How does a binder grip a surface where greasy and charged side chains lie side by side? That is the problem posed by this site on GroES, the bacterial co-chaperonin that caps GroEL. Its strands and loops mix valine, isoleucine and leucine with acids and bases, and covering a polar group costs it its water. Our binder is a nanobody, with three binding loops called CDR1, CDR2 and CDR3. Every structure and effect on binding here is a computed prediction, and any could be mistaken.

The target: MKFRPLHDRVVVRRIESEEKTKGGIIIPDTAKEKPQEGEVVAVGPGARDEQGRVNALDVKAGDRVLFGKWSGTEVKIDGQDLLIMKESDIMGVVAL

The starting nanobody: QVQLVESGGGLVQAGGSLRLSCAASGFTVSTQSIHWYRQAPGKEREWVAAIMHRGGATHYADSVKGRFTISRDNAKNTVYLQMNSLKPEDTAVYYCNVLLVIDNVLEGSYWGQGTQVTVSA

Predicted structure:
Amino acid sequence: MKFRPLHDRVVVRRIESEEKTKGGIIIPDTAKEKPQEGEVVAVGPGARDEQGRVNALDVKAGDRVLFGKWSGTEVKIDGQDLLIMKESDIMGVVAL
Amino acid sequence: QVQLVESGGGLVQAGGSLRLSCAASGFTVSTQSIHWYRQAPGKEREWVAAIMHRGGATHYADSVKGRFTISRDNAKNTVYLQMNSLKPEDTAVYYCNVLLVIDNVLEGSYWGQGTQVTVSA
């Protein structure tokens, strides 16, 4: 099944998060505050503003991102468990 | 046509090393993120490692971190998994995977046939 995200939607694949980032920042492992980590697989073209302009997303395919445990909608595409979320569900992009 | 072909598996004693290859055809590995998974008999498939297309950043499951290294050879259109300090619990069929994306369209998920790694005590 081919899939193209619309507007500000992002397709994400979960990946196992590290205890530390490459920069040495430790993400606290509290029970209800632990973020999830994923790969941005595909991005929509952006949301339209009131003037009809398309505002591109700040995330790109291939970016490593953090998001909340309960964010996004789970879908299965070609036997793969993926997440579809809005850009606003993404907390940030992890630096290389 | 999109294909992934794994090779390099075999029987090895604990503490040994193997290098797995994932040869790709039908797409360019540098334009995609490539993941390794493994599946032991009677267990769920487990994520192992990834190399991202942007910047070539690498990520590893906690169970293999420090022992396994993923790399890419763009000239050969091949991704490698160097496995060192192998343990019996590393015994599994190893698969590579791509979620192929062209022009922001997820075209599909592609898997290789797998390569068996057996680590004896």
């Amino acid at each position: 099944m081919k899939f193209r995200p619309l507007h500000d939607r992002v397709v994400v694949r979960r990946i196992e998060s590290e205890e530390k980032t490459k920069g040495g920042i430790i993400i606290p492992d509290t029970a209800k505050e632990k973020p999830q980590e994923g790969e941005v697989v595909a991005v929509g073209p952006g949301a339209r503003d009131e003037q009809g302009r398309v505002n591109a997303l700040d995330v790109k395919a291939g970016d490593r991102v953090l998001f909340g445990k309960w964010s996004g909608t789970e879908v299965k595409i070609d036997g793969q468990d993926l997440l579809i979320m809005k850009e606003s569900d993404i907390m940030g992009v992890v630096a290389l | 046509q999109v294909q992934l072909v794994e090779s390099g598996g075999g029987l090895v004693q604990a503490g040994g090393s193997l290098r797995l290859s994932c040869a790709a055809s039908g797409f360019t590995v540098s334009t995609q993120s490539i993941h390794w998974y493994r599946q032991a008999p009677g267990k769920e498939r487990e994520w192992v490692a990834a190399i991202m297309h942007r910047g070539g950043a690498t990520h590893y499951a906690d169970s293999v971190k420090g022992r396994f290294t993923i790399s890419r050879d763009n000239a050969k259109n091949t991704v490698y998994l160097q496995m060192n300090s192998l343990k019996p619990e590393d015994t599994a069929v190893y698969y590579c995977n791509v979620l192929l994306v062209i022009d922001n369209v997820l075209e599909g998920s592609y898997w290789g046939q797998g390569t068996q790694v057996t680590v004896s005590a």

Numbering runs sequentially along each chain, without an antibody scheme. Each design is built on the best so far, the reference, and compared with it. Changed residues always belong to the nanobody, and the partners they touch belong to GroES.

## Design 1: a change in every loop

We begin with His35→Tyr, Arg54→Asn and Asn104→Gln. His35 lies against the target's Arg13 and hydrogen-bonds to Glu39, Arg54 forms a salt bridge with Asp63 close to Lys60, and Asn104 only grazes the surface near Val43.

Predicted affinity falls. Tyrosine keeps the histidine's contacts and glutamine reaches the target's Val43 backbone, but Asn54 gives up the salt bridge, which may be the main cost.

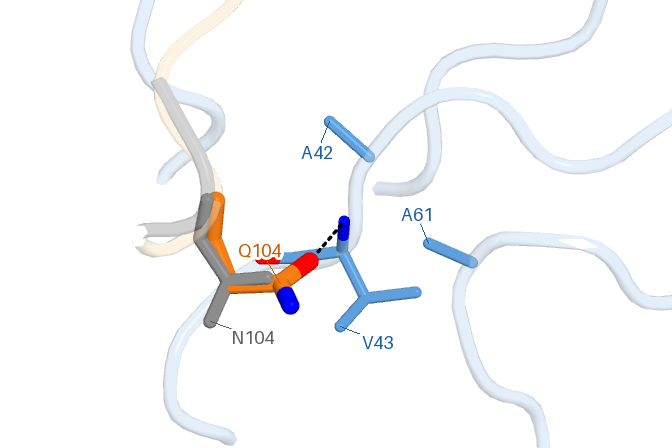
Asn104→Gln beside the target's Ala42, Val43 and Ala61, with the old side chain gray, the new one orange and target residues blue. These views use one predicted model apiece and draw its polar contacts as dashes; the description keeps to bonds found in a majority of the models.

## Design 2: arginine facing an acid

Next come Ser33→Arg and Asn104→Val. Ser33, in CDR1, hydrogen-bonds to the target's Glu39, while Asn104 makes little contact.

Computed binding goes down sharply. Arg33 does form a salt bridge with Glu39, and Val104 stays loose. Elsewhere, the nanobody's His53 and Asn97 lose hydrogen bonds, suggesting that the long arginine disturbs the surrounding fit.

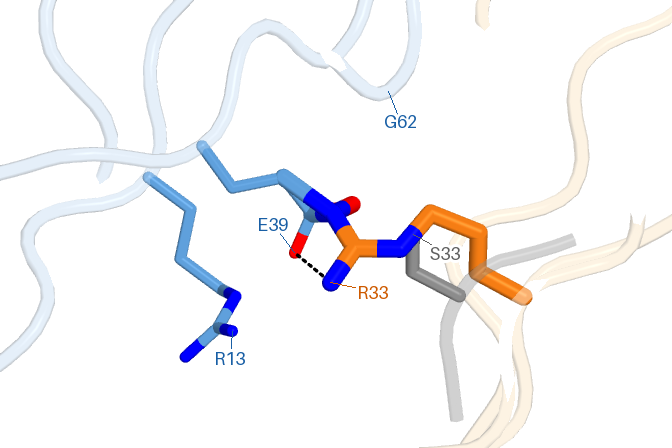
Ser33→Arg with the target's Arg13, Glu39 and Gly62.

## Design 3: larger hydrophobes in CDR3

Now we try Val101→Ile and Leu106→Phe. Val101 rests on the target's Val41. Leu106 touches Phe3 and Ile77, and pairs its backbone with that of Phe3.

Predicted affinity is lower. Yet Ile101 adds contact with the target's Ala61, and Phe106 adds Val41 and Leu82. The contacts do not explain the loss, though crowding is possible.

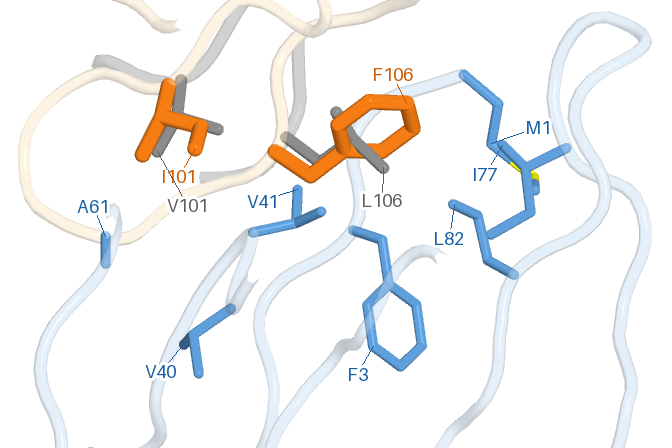
Leu106→Phe and Val101→Ile near the target's Phe3, Val41, Ala61, Ile77 and Leu82.

## Design 4: three amides

This design combines His53→Asn, His59→Gln and Ser109→Asn. In CDR2, His53 bonds to the backbone of the target's Ala61 and Gly62, while His59 touches Ile15 and bonds to Arg64. In CDR3, Ser109 bonds to Asp78 and Gln80.

Predicted affinity rises, and all three changes enter the reference. Asn53 largely lets go, Gln59 keeps the histidine's partners, and Asn109 settles against the target's Asp78, bonding to its backbone. The nanobody's Asn104 also gains a bond to the Val43 backbone. These backbone bonds may help, but no single change can claim the credit.

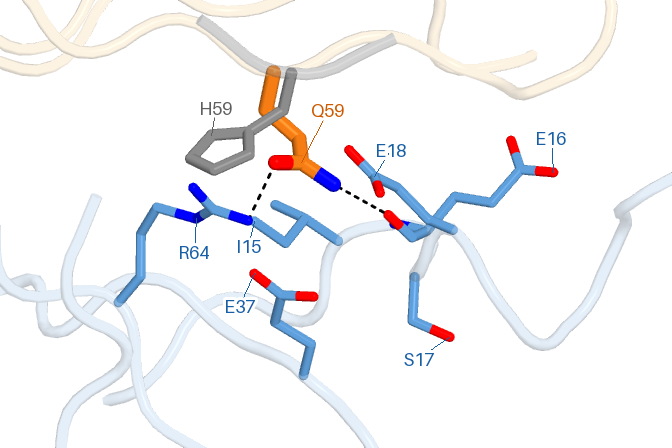
His59→Gln among the target's Ile15, Glu16, Glu18 and Arg64.

## Design 5: reshaping CDR3

Here the changes are Leu99→Ile, Leu106→Phe and Glu107→Ile. Leu99 sits among the target's Arg13, Val41, Gln80 and Leu82. Leu106 lies on Phe3 and Ile77, and Glu107 forms a salt bridge with Lys2.

Computed binding goes down. Ile99 no longer reaches Leu82, Phe106 now does, and Ile107 touches Lys2 without a charge to offer. Both designs containing Phe106 have fared worse, hinting at a poor fit for the ring, although neither tests it alone.

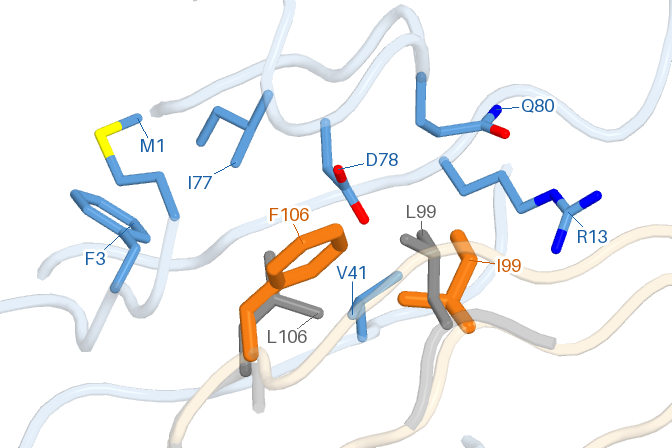
Leu106→Phe and Leu99→Ile with the target's Phe3, Arg13, Val41, Ile77 and Gln80.

## Design 6: redistributing bulk

Consider Leu99→Val, Asn104→Arg and Gly108→Leu. Leu99 covers the patch around the target's Val41, Asn104 bonds to the Val43 backbone, and Gly108 just brushes Asp78.

Predicted affinity is far lower, and no reliable binding arrangement emerges. We cannot read new contacts, but shrinking a well-packed leucine while enlarging two other residues could spoil the loop's fit.

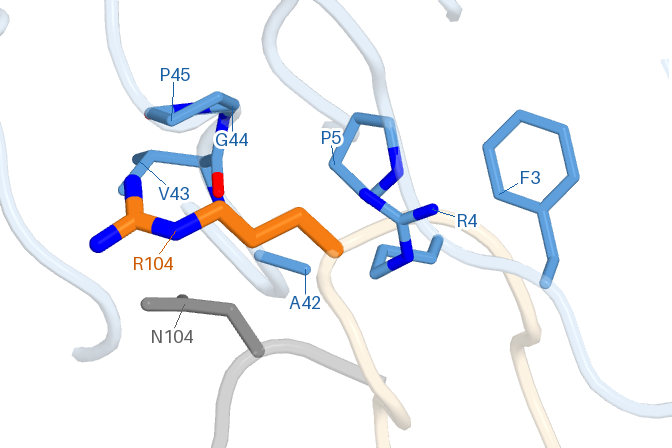
Asn104→Arg, laid onto the earlier design's pose, near the target's Arg4, Pro5 and Val43.

## Design 7: isoleucine and tryptophan

We turn to Val105→Ile and Asn109→Trp. Val105 leans on the target's Arg4, and Asn109 holds the Asp78 backbone.

Predicted affinity falls. Ile105 adds the target's Lys2, while Trp109 leaves Asp78 for Arg13, Gln80, Leu82 and the Ile77 backbone. The nanobody's Leu99, Val101 and Asn104 each lose contact, so the large ring may gain its place at their expense.

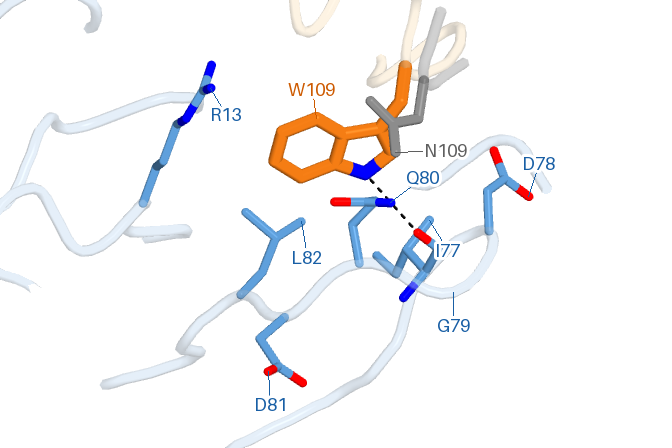
Asn109→Trp with the target's Arg13, Ile77, Asp78, Gln80 and Leu82.

## Design 8: two histidines and an isoleucine

The changes are Ser33→His, Thr58→Ile and Asn109→His. Ser33 and Asn109 bond to the target's Glu39 and Asp78 respectively, while Thr58 scarcely meets Arg64.

Computed binding goes down steeply, leaving no trustworthy model of the complex. Putting rings in place of two compact hydrogen-bonding groups is a plausible cause, though untested separately.

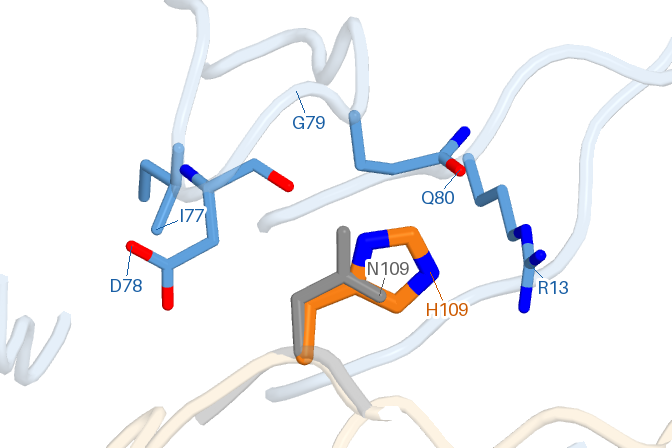
Asn109→His near the target's Ile77, Asp78 and Gln80.

## Design 9: moving a branch

Now a single change, Leu106→Ile. The leucine contacts the target's Phe3 and Ile77, with a backbone bond to Phe3.

Predicted affinity is higher, making this the reference. Isoleucine keeps those contacts and adds the target's Val41, although the nanobody's Val101 loses that residue and Trp47 loses Ile15. The two side chains are isomers, so shape probably matters. Branching next to the backbone also suits an extended, strand-like conformation.

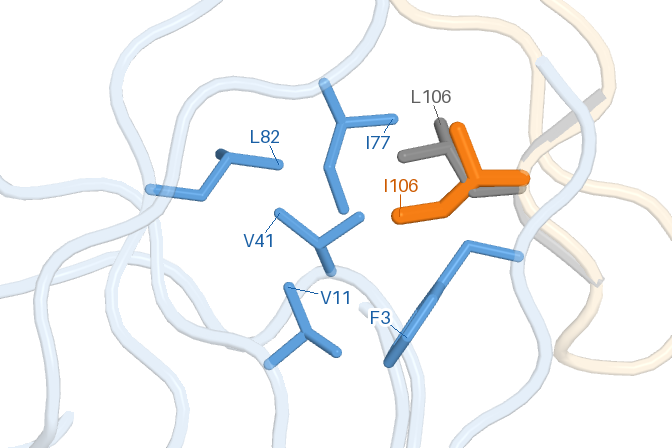
Leu106→Ile among the target's Phe3, Val11, Val41, Ile77 and Leu82.

## Design 10: a less polar CDR3

Take Asn104→Val, Val105→Leu and Asn109→Tyr together. The asparagines bond to the target's backbone at Val43 and Asp78, and Val105 touches Arg4.

Predicted affinity falls a long way. Val104 cannot supply the side-chain bond and moves to Arg4. Leu105 spreads across Lys2, Phe3 and Arg4, and Tyr109 reaches Gln80 but keeps only a main-chain bond to Asp78. The extra packing apparently cannot replace what the amides provide.

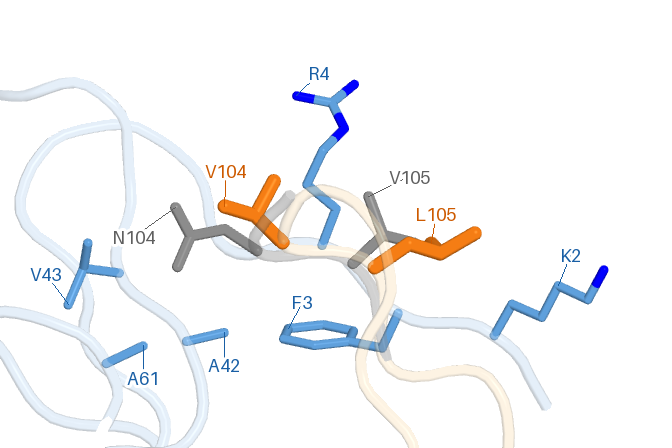
Asn104→Val and Val105→Leu beside the target's Lys2, Phe3, Arg4 and Val43.

## Design 11: a methyl, a charge and a ring

Next are Ser33→Thr, Asn53→Asp and Gly108→Phe. Ser33 bonds to the target's Glu39. Asn53 only skims Ala61 and Gly62, as Gly108 does Asp78.

Here predicted affinity is much lower. Thr33 keeps the bond, Asp53 remains loose and Phe108 rests on Asp78, so the contacts offer no clear explanation. A new negative charge near the target's acids, or lost glycine flexibility, might contribute.

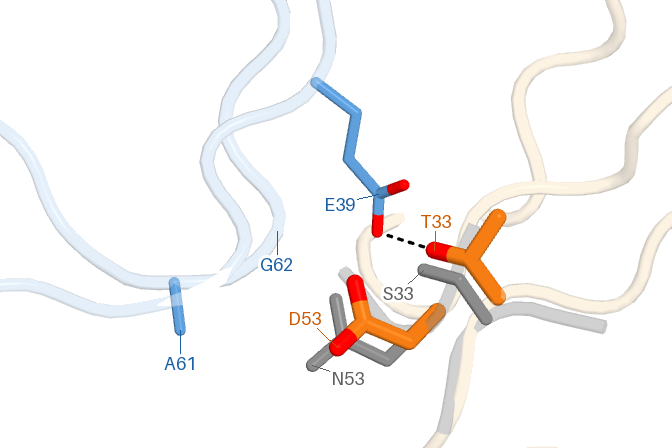
Ser33→Thr and Asn53→Asp with the target's Glu39, Ala61 and Gly62.

## Design 12: relocating an acid

This time we make Met52→Asn, Val105→Asp and Glu107→Leu. Met52 lies against the target's Glu39, Val105 against Arg4, and Glu107 pairs with Lys2.

Computed binding goes up, and the reference takes all three. Asn52 bonds to the target's Gly62 backbone, Asp105 forms a salt bridge with Arg4, and both Asp105 and Leu107 touch Met1. Each residue seems well matched to its partner, though their contributions cannot be separated.

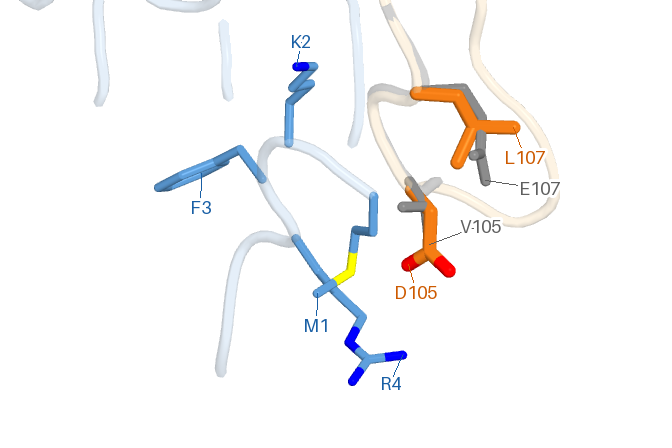
Val105→Asp and Glu107→Leu along the target's Met1, Lys2, Phe3 and Arg4.

## Design 13: tryptophan in CDR1

Ser33→Trp comes alone, replacing the small hydroxyl that bonds to the target's Glu39.

Predicted affinity falls sharply. Tryptophan still bonds to Glu39 and also presses on Gly62, but the nanobody's Asn52 loses its Gly62 bond, and Tyr37 and Trp47 lose packing. Space here appears tight: every larger residue tried, even threonine, belongs to a much poorer design.

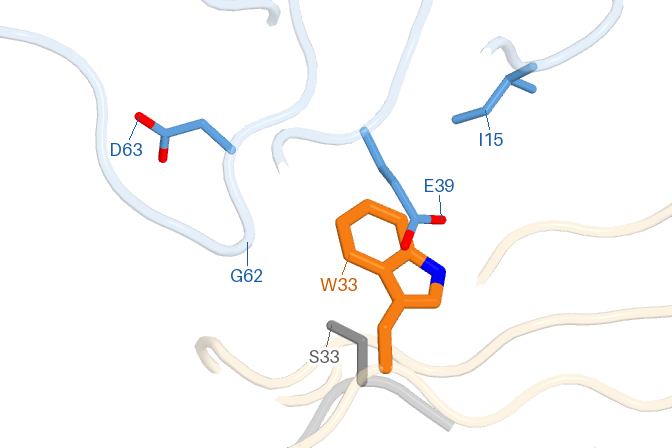
Ser33→Trp near the target's Ile15, Glu39, Gly62 and Asp63.

## Design 14: lysine near an aspartate

Another single change is Asn109→Lys. The asparagine bonds to the target's Asp78 through both its side chain and its backbone.

Computed binding goes down. Lysine keeps the main-chain bond and gains Gln80, but forms no salt bridge with Asp78. Losing the amide's bond to the target backbone is a likely cost, alongside rearranged bonds at the nanobody's His35 and Tyr37.

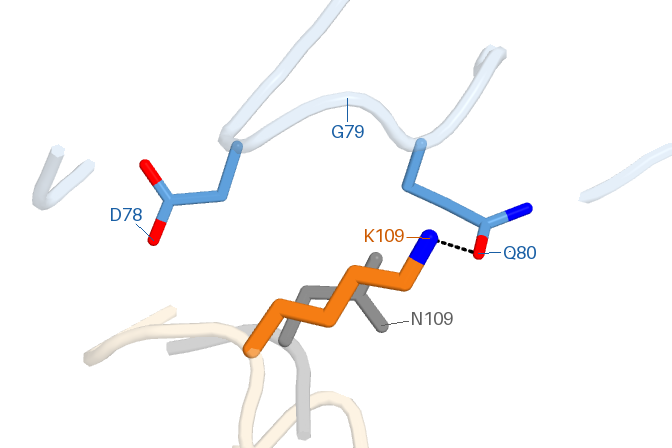
Asn109→Lys beside the target's Asp78, Gly79 and Gln80.

## Design 15: hydrophobes along CDR3

We now test Asp105→Leu, Leu107→Tyr and Asn109→Met. The old residues hold the target's Arg4, Met1 and Asp78 respectively.

The result is lower predicted affinity. Leu105 lies along the target's Lys2 to Arg4, Tyr107 moves to Lys2, and Met109 touches Gln80. The salt bridge, the Met1 contacts and the amide's bond all disappear, which probably outweighs the new packing.

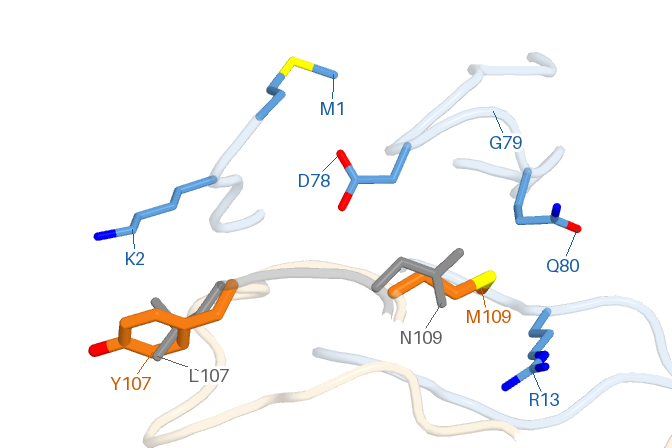
Asn109→Met and Leu107→Tyr with the target's Met1, Lys2, Asp78 and Gln80.

## Design 16: one carbon fewer

Ile106→Val trims a side chain that, in the current reference, touches the target's Phe3, Val11, Val41 and Ile77.

Predicted affinity is lower. Valine keeps only Phe3, and a backbone bond to Lys2 goes too. Branching alone is therefore not enough, and the hydrophobic patch seems to need isoleucine's reach as well.

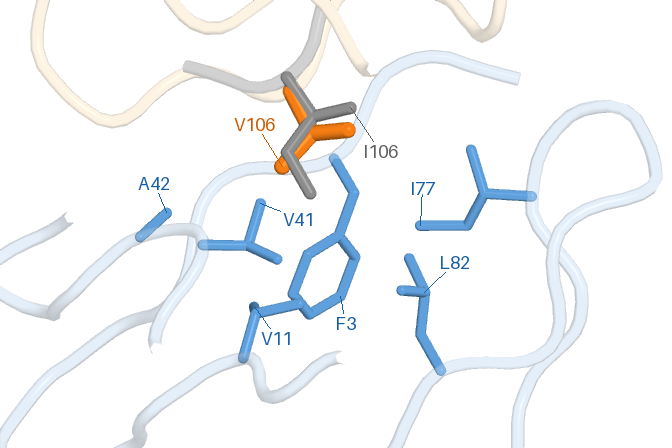
Ile106→Val among the target's Phe3, Val11, Val41 and Ile77.

## Design 17: CDR2 and CDR3 together

Here we have Arg54→Thr, Gly108→Asn and Asn109→Tyr. Arg54 pairs with the target's Asp63, Gly108 hardly meets Lys2 or Asp78, and Asn109 bonds to Asp78.

Predicted affinity falls steeply, and the complex cannot be placed with confidence. Two polar anchors are replaced at once. Glycine may matter too, since every design replacing Gly108 fares much worse, though always with other changes.

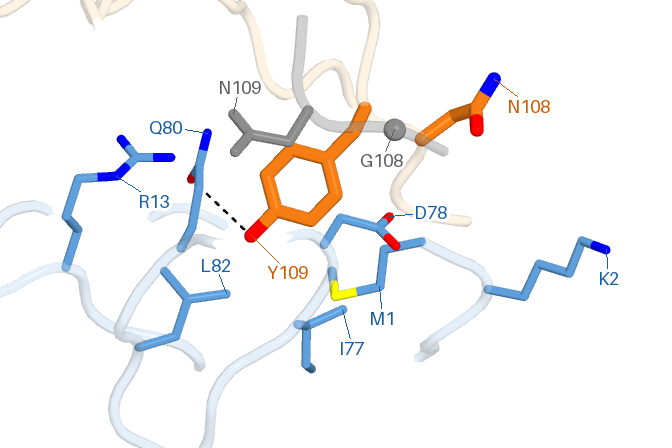
Asn109→Tyr and Gly108→Asn near the target's Lys2, Ile77, Asp78 and Gln80.

## Design 18: rearranging charges

Now come Arg54→Asp, Asp105→His and Leu107→Asp. Arg54 pairs with the target's Asp63 despite nearby Lys60, Asp105 pairs with Arg4, and Leu107 touches Met1.

Computed binding goes down by a wide margin. Asp54 pairs with Lys60 but faces the like charge of Asp63. His105 offers Arg4 a hydrogen bond in place of a salt bridge, and Asp107 trades Met1 for a bridge to Lys2. Which charges pair up seems to matter more than simply forming pairs.

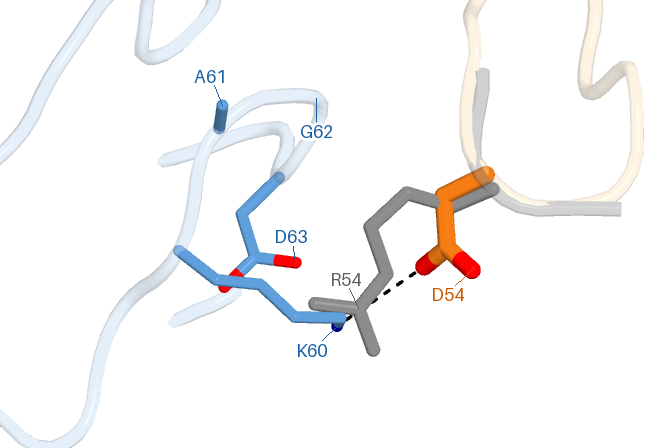
Arg54→Asp beside the target's Lys60 and Asp63.

## Design 19: glycine and methionine in CDR2

The changes are Ala57→Gly and Gln59→Met. Ala57 touches the target's Leu96, and Gln59 lies against Arg64 and Leu96.

Predicted affinity rises, and both changes join the reference. Gly57 nearly releases Leu96, while Met59 spans Ile15, Glu39, Arg64 and Leu96. Flexible methionine plausibly suits the hydrophobes and the carbon stems of the charged residues, although glycine's share is unknown.

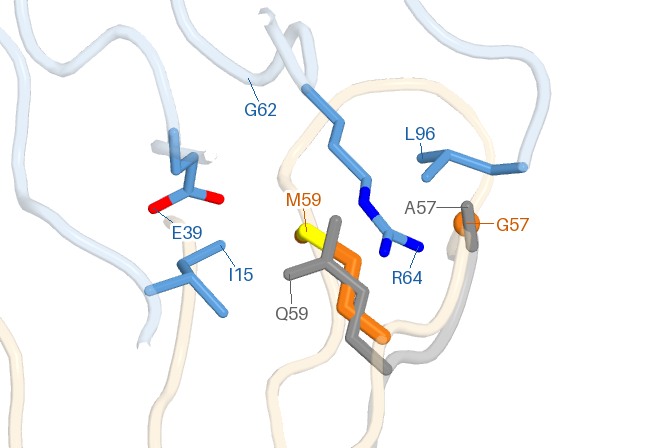
Gln59→Met and Ala57→Gly with the target's Ile15, Glu39, Arg64 and Leu96.

That makes design 19 the best overall, with a confidently modelled interface and predicted affinity far higher than at the start. It carries Met52→Asn, His53→Asn, Ala57→Gly, His59→Met, Val105→Asp, Leu106→Ile, Glu107→Leu and Ser109→Asn.

Its sequence: QVQLVESGGGLVQAGGSLRLSCAASGFTVSTQSIHWYRQAPGKEREWVAAINNRGGGTMYADSVKGRFTISRDNAKNTVYLQMNSLKPEDTAVYYCNVLLVIDNDILGNYWGQGTQVTVSA

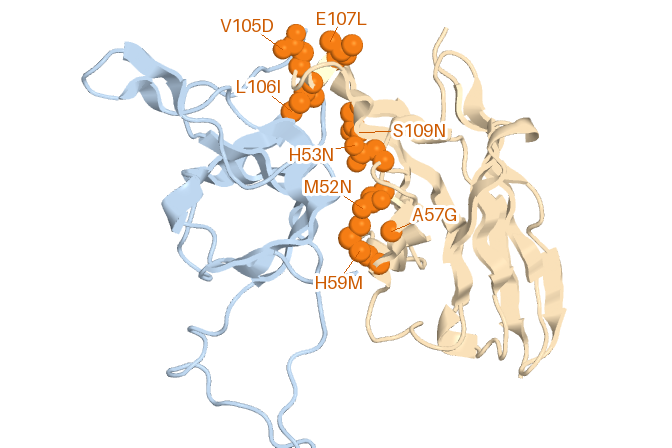
The whole final complex, with the target pale blue, the nanobody pale orange and side chains that differ from the start as orange spheres.

So what does this target want? The predictions favor aliphatic side chains of the right shape on its hydrophobic patches. The clearest case is the nanobody's Ile106, which pairs with the target's N-terminal backbone and covers Phe3, Val11 and Val41. With less direct evidence, they favor Leu99 near the target's Val41 and Leu82, Leu107 on Met1, and Met59 between Ile15 and Leu96.

Around those patches, they favor compact polar groups. The nanobody's Ser33 and His35 meet the target's Glu39, His35 and Asn97 hold Arg13, and asparagines at 52, 104 and 109 bond to the target's backbone. The favored charge pairs join the nanobody's Arg54 to Asp63 and its Asp105 to Arg4.

The predictions argue against bulk at nanobody position 33, longer or aromatic residues at 109, a shorter side chain at 106 and, more tentatively, a ring at 106 or any side chain at 108. On this surface, they favor an added contact mainly when the neighboring anchors survive it.